Edits to a minibinder against a Legionella cupin domain

Target, a cupin domain from Legionella: MSYALNPKVSLKKVEKISNELKVYPIDFTKHVPFAATFFHLQPGGKTPLDFHIEKECWMVLQGSGILIYEGSFYHLVRQNIFYFDSYKKHQLVNNSQEVLIVCSWYWQEP

Starting minibinder, 66 residues: MLEEFIELFKESGSGSISDIMKYAIQYFLSLIENTSSPEDFLKAFEKAIRFAEKLEKIRKKYKWLQ

This is the structural model for those sequences.
Amino acid sequence: MSYALNPKVSLKKVEKISNELKVYPIDFTKHVPFAATFFHLQPGGKTPLDFHIEKECWMVLQGSGILIYEGSFYHLVRQNIFYFDSYKKHQLVNNSQEVLIVCSWYWQEP
Amino acid sequence: MLEEFIELFKESGSGSISDIMKYAIQYFLSLIENTSSPEDFLKAFEKAIRFAEKLEKIRKKYKWLQ
């Protein structure tokens, strides 16, 4: 019996947000009320300053960086987890010499 | 571990999407805690995704919002 639970990580096209930021959306096999991505942030790069209705959680998989969250600064390193409630402003800056890889989960709570 | 998380999810009583994310992310963290390989990160992420899908099925079966 073949093992059917091995989907590709890059199941949708890579979304290049800038020269420094690439986002890899993840396909779920079912219609679910949440989503997930990886994103890769190159040294010296930053994500857009963002806020949105979706609640979101970041987990650092590789590298380190500075999270700017609602005006405060947090140093994020591998396995750190940070939760953003709806509409909270967030931006990530890669102030290191390594690629910063983050797993993101986001959802709306009805 | 998975059964423990499933029981905690059921016991939360909220049946919320945020609870699914909480337990799926905790499971993912447990899987990557001792890995250093990018391939292992991908495998762990796939497992956490499938677990999140399982919790959504459970959420829909139980009317926790009543």

The binder's second and third helices lay across a largely hydrophobic face of the target's strands, including I26, F38, C57, M59, L61, C103, W105 and W107. Target loops bordered this face, carrying P33, F34, R78 and E109. All structures and outcomes here are model-based predictions, and none was tested experimentally. Each round edited the template, the best binder up to that point.

Round 1 combined I25M, F45A and A52L. In the template, I25 touched target C57 and W105, A52 touched target F34, and F45 lay against target I26, A36, F38, C103 and W105. The predicted interface was far worse than the template's. No reliable pose emerged. Removing the broadly buried F45 ring could have left a cavity, but the three edits could not be separated.

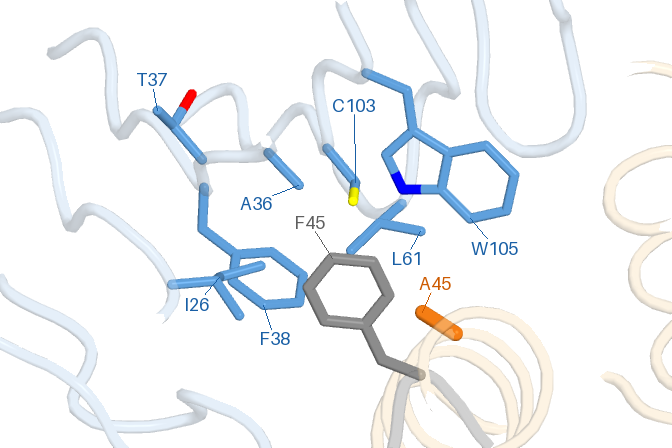
F45A near target I26, F38 and W105, with the old side chain gray, the new one orange and target residues blue. Throughout, dashed lines are the polar contacts of just the one model drawn; the description keeps to bonds found in a majority of the models.

Round 2 made F45M alone, at the same hydrophobic patch in the middle of helix 3. The complex was predicted to form far less readily, and its geometry was uncertain. Methionine is nonpolar but flexible, and probably could not replace the broad, rigid face of phenylalanine.

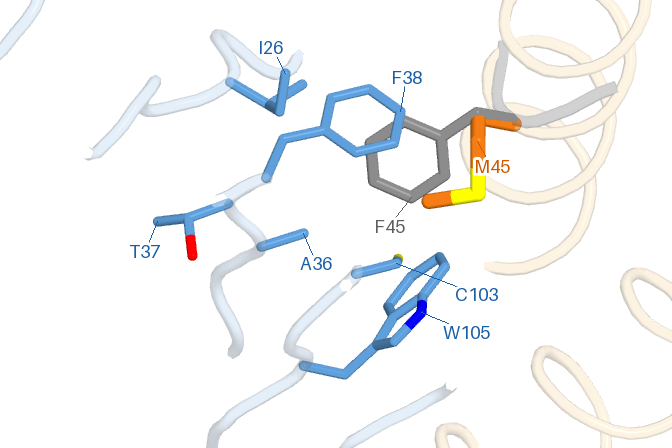
F45M laid onto the template's pose, near target I26, F38 and W105.

Round 3 introduced I17L, I32T and E53L. I17 had touched target P33, W107 and P110, with a backbone hydrogen bond to E109. I32 had a backbone bond to target R78, and E53 rested on target K30. The prediction was for weaker binding. L17 and T32 kept their predecessors' contacts, L53 shifted to target Y3 and P7, and binder E33 lost its backbone bond to target Q79. These small changes did not identify a cause.

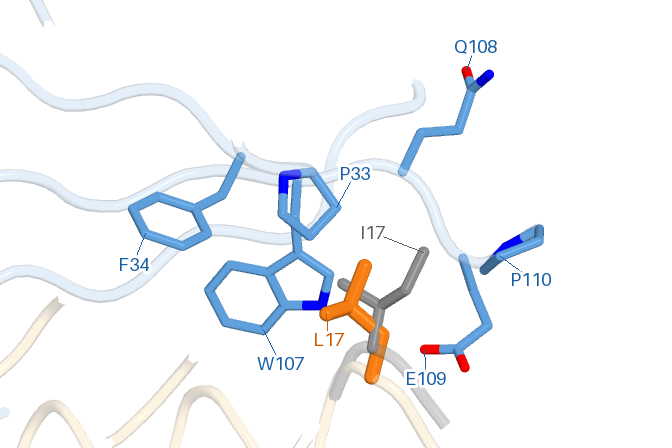
I17L with target P33, W107, E109 and P110.

Round 4 joined F28Y, E33P and I49M. Binder F28 had contacted target M59, L61 and C103, E33 had made the backbone bond to target Q79, and I49 had touched the target's own F28. Predicted binding fell sharply, and the binder could not be placed with confidence. A hydroxyl in a nonpolar patch and a proline at the end of helix 2 were both plausible liabilities.

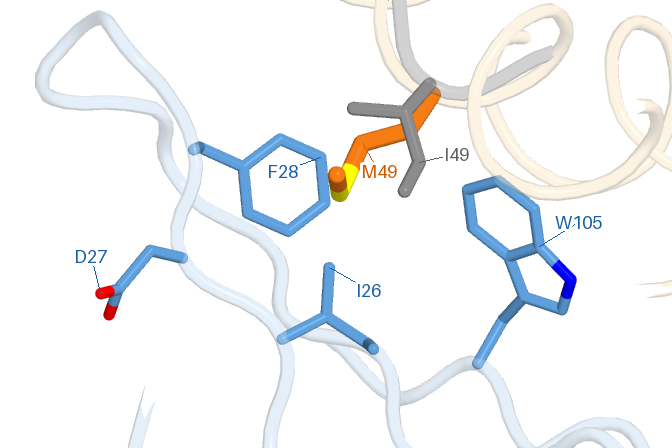
I49M laid onto the template's pose, near target I26, F28 and W105.

Round 5 tested A48Y, where the helix 3 alanine sat against target W105. The variant's modelled binding was judged far worse than the template's. No dependable pose was found, suggesting that the space beside the tryptophan held a methyl group but not a ring.

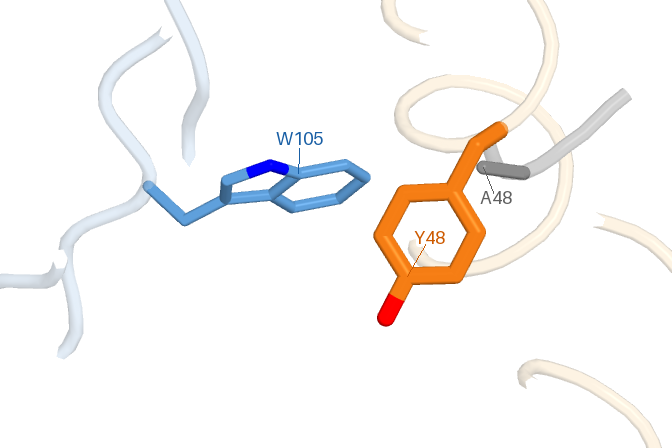
A48Y laid onto the template's pose, beside target W105.

Round 6 made I25P in the middle of helix 2, where isoleucine met target C57 and W105. The edit greatly lowered predicted affinity and left the binder's placement unresolved. Proline lacks the amide hydrogen that a helix needs, so it probably distorted the helix as well as removing packing.

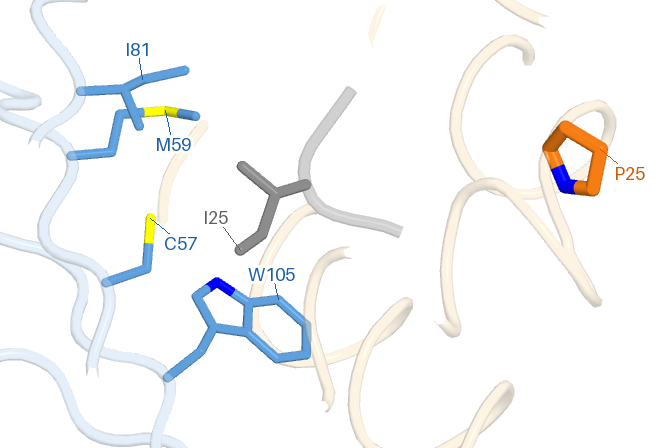
I25P laid onto the template's pose, near target C57, M59 and W105.

Round 7 made I17M, replacing the isoleucine among target P33, W107 and P110. The computed interface was far poorer than the template's, with no trustworthy pose. A compact, branched side chain may have suited this corner better than a long, flexible one.

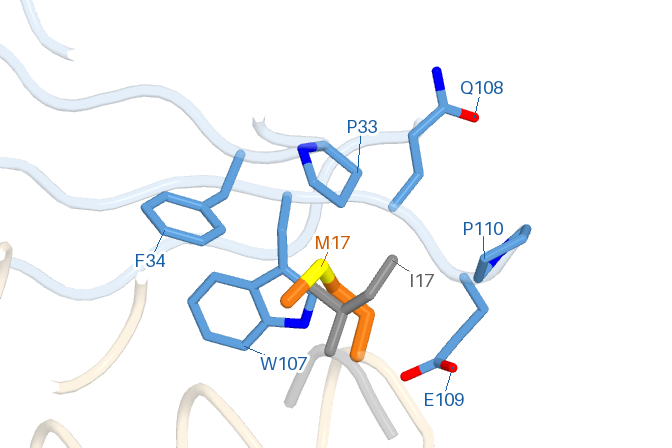
I17M with target P33, W107 and P110.

Round 8 applied F28H to the binder ring that covered target M59, L61 and C103. In the model, the complex formed much less readily and had no well-defined arrangement. Like tyrosine in round 4, histidine kept a ring but added polar atoms, which this patch probably could not satisfy.

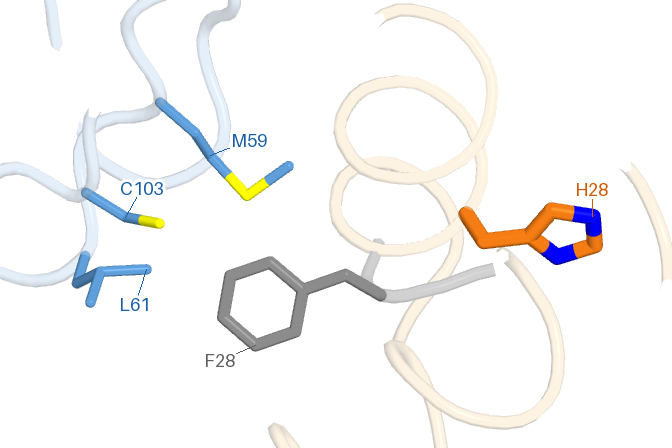
F28H laid onto the template's pose, near target M59, L61 and C103.

Round 9 isolated A52L, at the alanine facing target F34. The computed verdict was far worse, again without a reliable pose. Leucine probably crowded a close approach between helix 3 and the target loop. This edit alone could therefore have accounted for the loss in round 1.

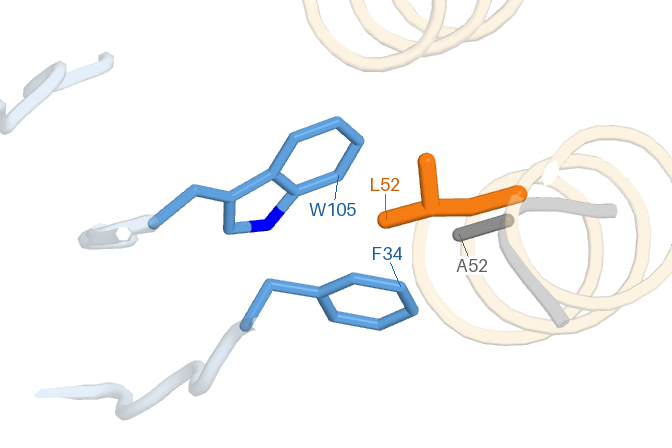
A52L with target F34 and W105.

Round 10 combined I25M, L42F and F45R. I25 had touched target C57 and W105, L42 had touched target F38, and F45 had filled the patch between target I26 and W105. Predicted binding went down. M25 kept its contacts and added target M59, but F42 only grazed target P7, and R45 retained only target F38. Lost aromatic packing at position 45 was a likely contributor, although the contacts did not explain why this variant fared less badly than F45M.

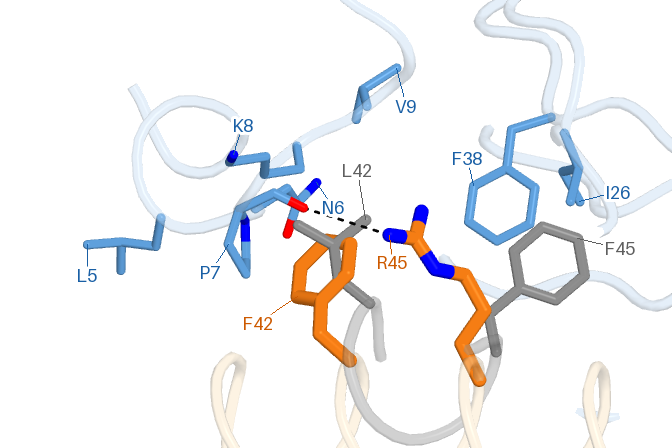
F45R and L42F with target P7, V9, I26 and F38.

Round 11 made L29K in helix 2, where leucine touched target M59 and Q79. Its modelled binding was judged far better, and it became the template. K29 kept both contacts and added target I81. Binder I32 also gained target M59, E33 packed against target Q79, and E53 reached target H31. Lysine probably suited this border of the hydrophobic face because its carbon chain could pack while its charged tip stayed in polar surroundings.

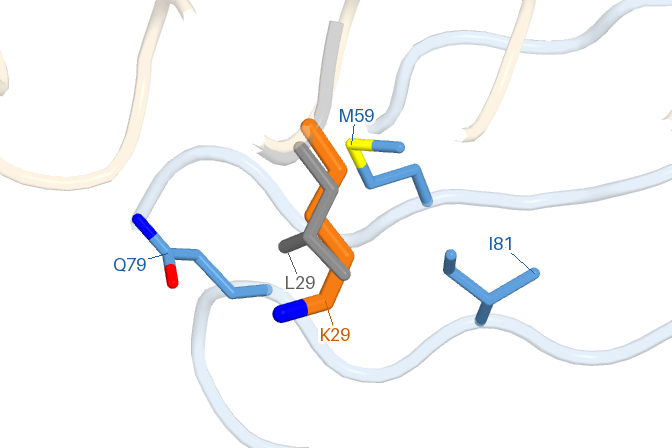
L29K with target M59, Q79 and I81.

Round 12 tested S18T. The serine hydrogen-bonded to target W107 and E109 and also packed against W107. The edit left predicted affinity about the same and was not retained. T18 made the same contacts, presumably because it preserved the hydroxyl, while binder E53 lost target V32.

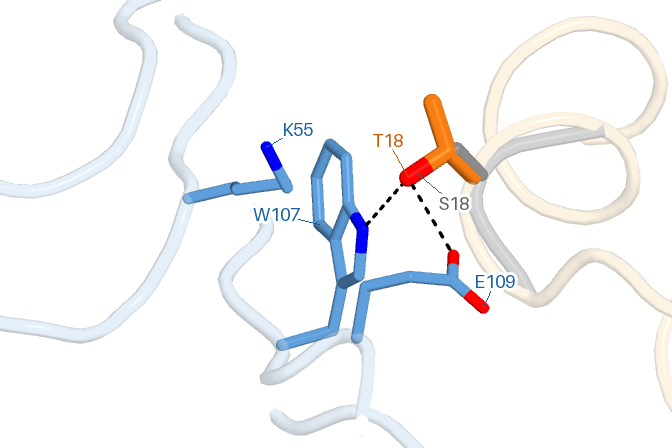
S18T with target K55, W107 and E109.

Round 13 made E53F, at a helix 3 glutamate that now touched target P7, H31 and V32. The predicted interface was far worse than the template's. F53 touched target P7, F28, K30, V32 and F34, and binder F45 gained target F38. However, binder I17, K29 and L42 lost target P110, Q79 and V9, respectively. The ring may have shifted the binder, trading established contacts for local ones.

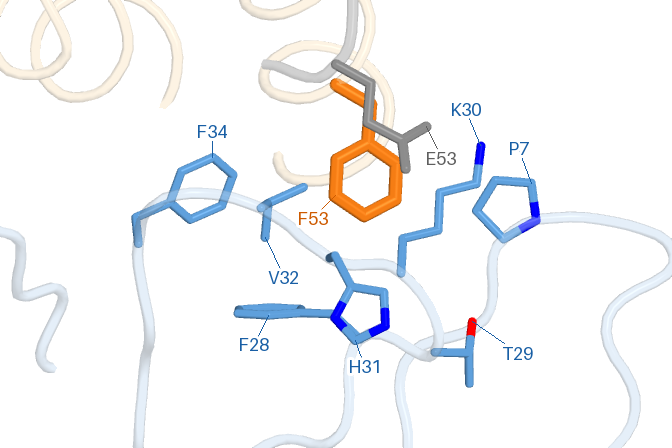
E53F with target P7, F28, K30, V32 and F34.

Round 14 combined I17L, F28E and E53N. I17 had lain by target P33, W107 and P110, binder F28 on target M59, L61, C103 and W105, and E53 by target P7, H31 and V32. The complex was expected to form far less readily, and no convincing pose was obtained. Burying a carboxylate at position 28 was the likeliest cause, though it was not isolated.

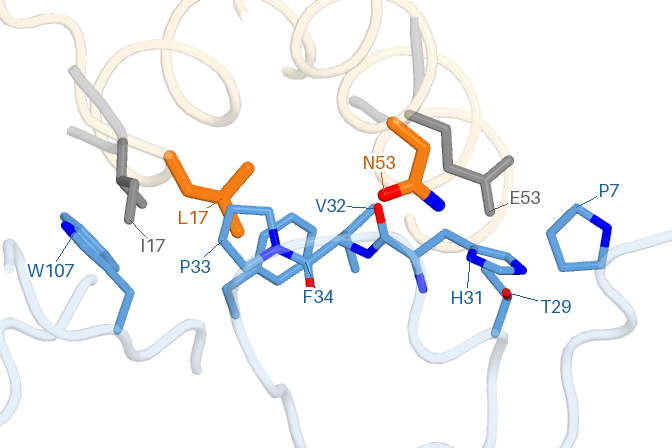
I17L and E53N laid onto the template's pose, near target H31, V32, P33 and W107.

Round 15 introduced K22R, I32T and I49T. K22 had no stable target contact, I32 touched target M59, and I49 touched target F28 and F34. The prediction was for better binding, and all three edits entered the template. R22 reached target Y83, T32 hydrogen-bonded to target Q79 and through its backbone to R78, and T49 added target V32. Binder L42 gained target F38, whereas binder F28 lost target C103, and K29 and E33 stopped packing on target Q79. Threonine plausibly suited the polar rim, but no edit could be credited alone, and I32T had also been part of the weaker round 3 variant.

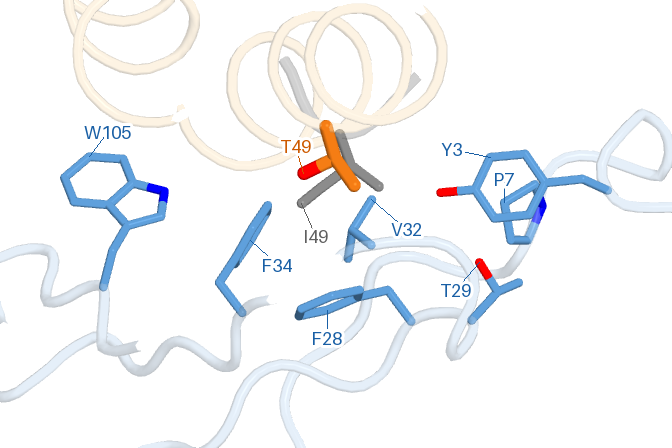
I49T with target F28, V32 and F34.

Round 16 made R22H, replacing the arginine that lay against target Y83. Predicted binding went up, and H22 was carried forward. The histidine only brushed Y83. Binder F28 regained target C103, while binder R50 came near the like-charged target K8. The shorter side chain may have let helix 2 settle more closely, but the contacts gave no clear explanation.

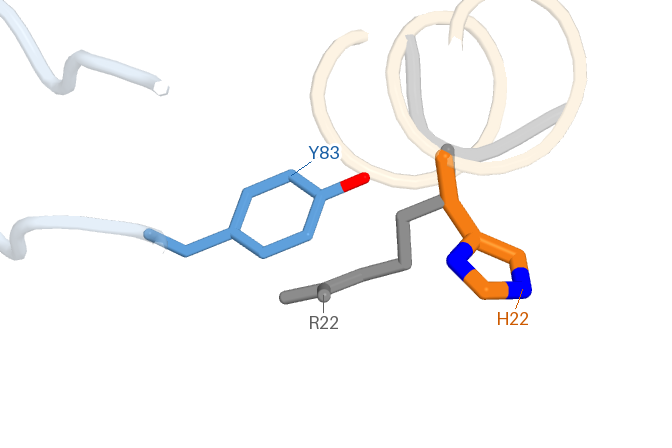
R22H beside target Y83.

Round 17 combined F28L, P38I and E39Q. Binder F28 had covered target M59, L61, C103 and W105, P38 had touched target M1 and Y3, and E39 had touched target L5. Modelled binding was judged worse. L28 kept only target M59 and W105, I38 moved to target L61, and Q39 had no lasting contact. Binder F41 gained target M59 and C103, but T32 and E33 lost their backbone bonds to target R78, and F45 lost target F34. An underfilled patch and the release of the target's N-terminal segment could both have contributed.

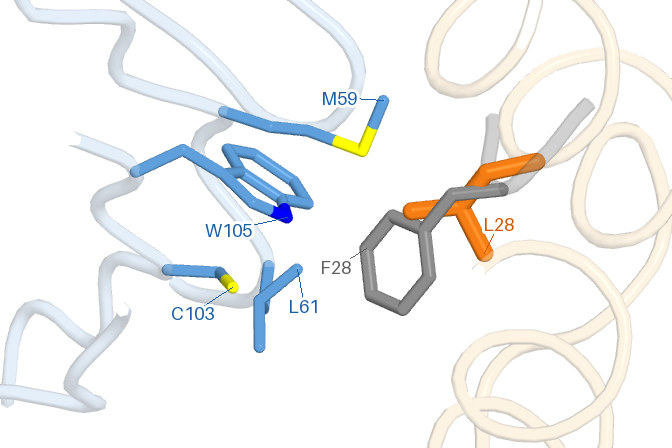
F28L with target M59, L61, C103 and W105.

Round 18 repeated S18T on the newer template, where serine still bonded to target W107 and E109. The edit kept predicted affinity roughly unchanged, and serine stayed. T18 reproduced the serine's contacts, and binder E53 gained target T29, H31 and V32 without evident benefit. The hydroxyl again seemed to be what mattered.

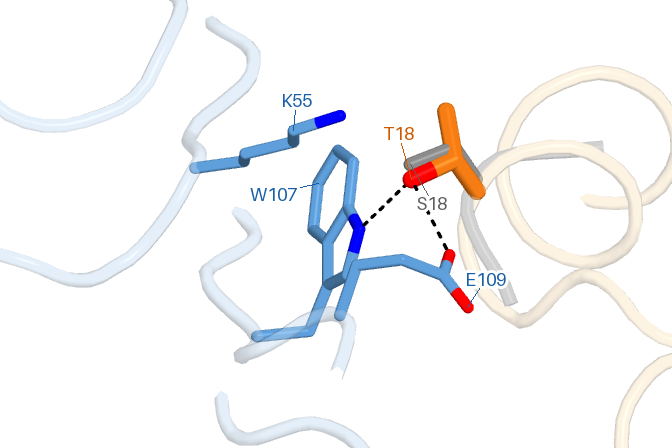
S18T on the newer template, with target K55, W107 and E109.

Round 19 combined I17L, S18T and K61E. I17 and S18 had engaged the corner around target W107 and E109, whereas binder K61 had no steady contact. The computed interface was far worse than the template's. L17 and T18 preserved their contacts, and E61 made none. Binder H22 and K29 gained hydrogen bonds to target Y83 and Q79, and R50 reached target P7, but I25, F45 and T49 lost target I81, F34 and V32, respectively. Since S18T alone was neutral, I17L or the charge reversal was more suspect, though the contacts did not settle the matter.

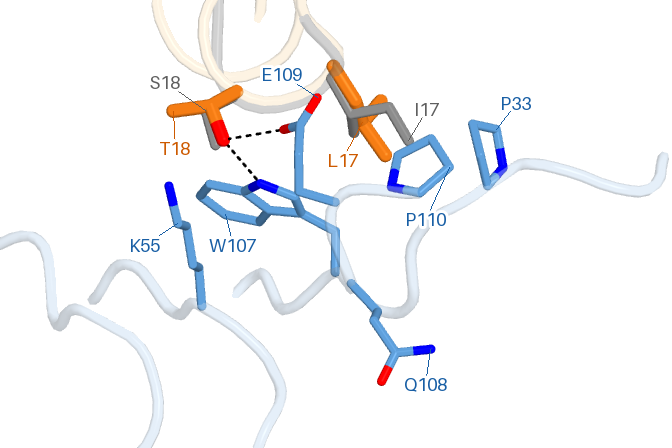
I17L and S18T with target P33, W107, E109 and P110.

The best design overall came from round 16 and carried K22H, L29K, I32T and I49T. It had a confidently modelled interface and was predicted to bind far better than the starting design.

Final sequence: MLEEFIELFKESGSGSISDIMHYAIQYFKSLTENTSSPEDFLKAFEKATRFAEKLEKIRKKYKWLQ

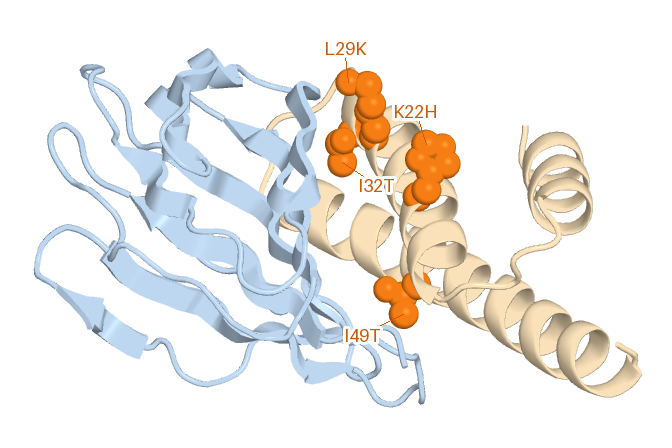
The final complex, with the target pale blue, the binder pale orange and side chains that differ from the start as orange spheres.

For this target, the predictions favored a closely fitted hydrophobic center. That meant phenylalanine at binder position 28 over target M59 and L61, and at position 45 among target I26, A36 and W105. Binder I17, M21 and I25 continued the packing across target W107 and W105, while alanines at 48 and 52 appeared to allow a close approach. At the rim, the predictions favored a small hydroxyl side chain at 18 for target W107 and E109, histidine over arginine at 22, and above all lysine at 29, which in the final model packed on target M59 and I81 and bonded to the Q79 backbone. Threonines at 32 and 49 were supported only as part of a combined change. The predictions argued against replacing either central phenylalanine, enlarging 48 or 52, or placing proline within helix 2, methionine at 17 or phenylalanine at 53.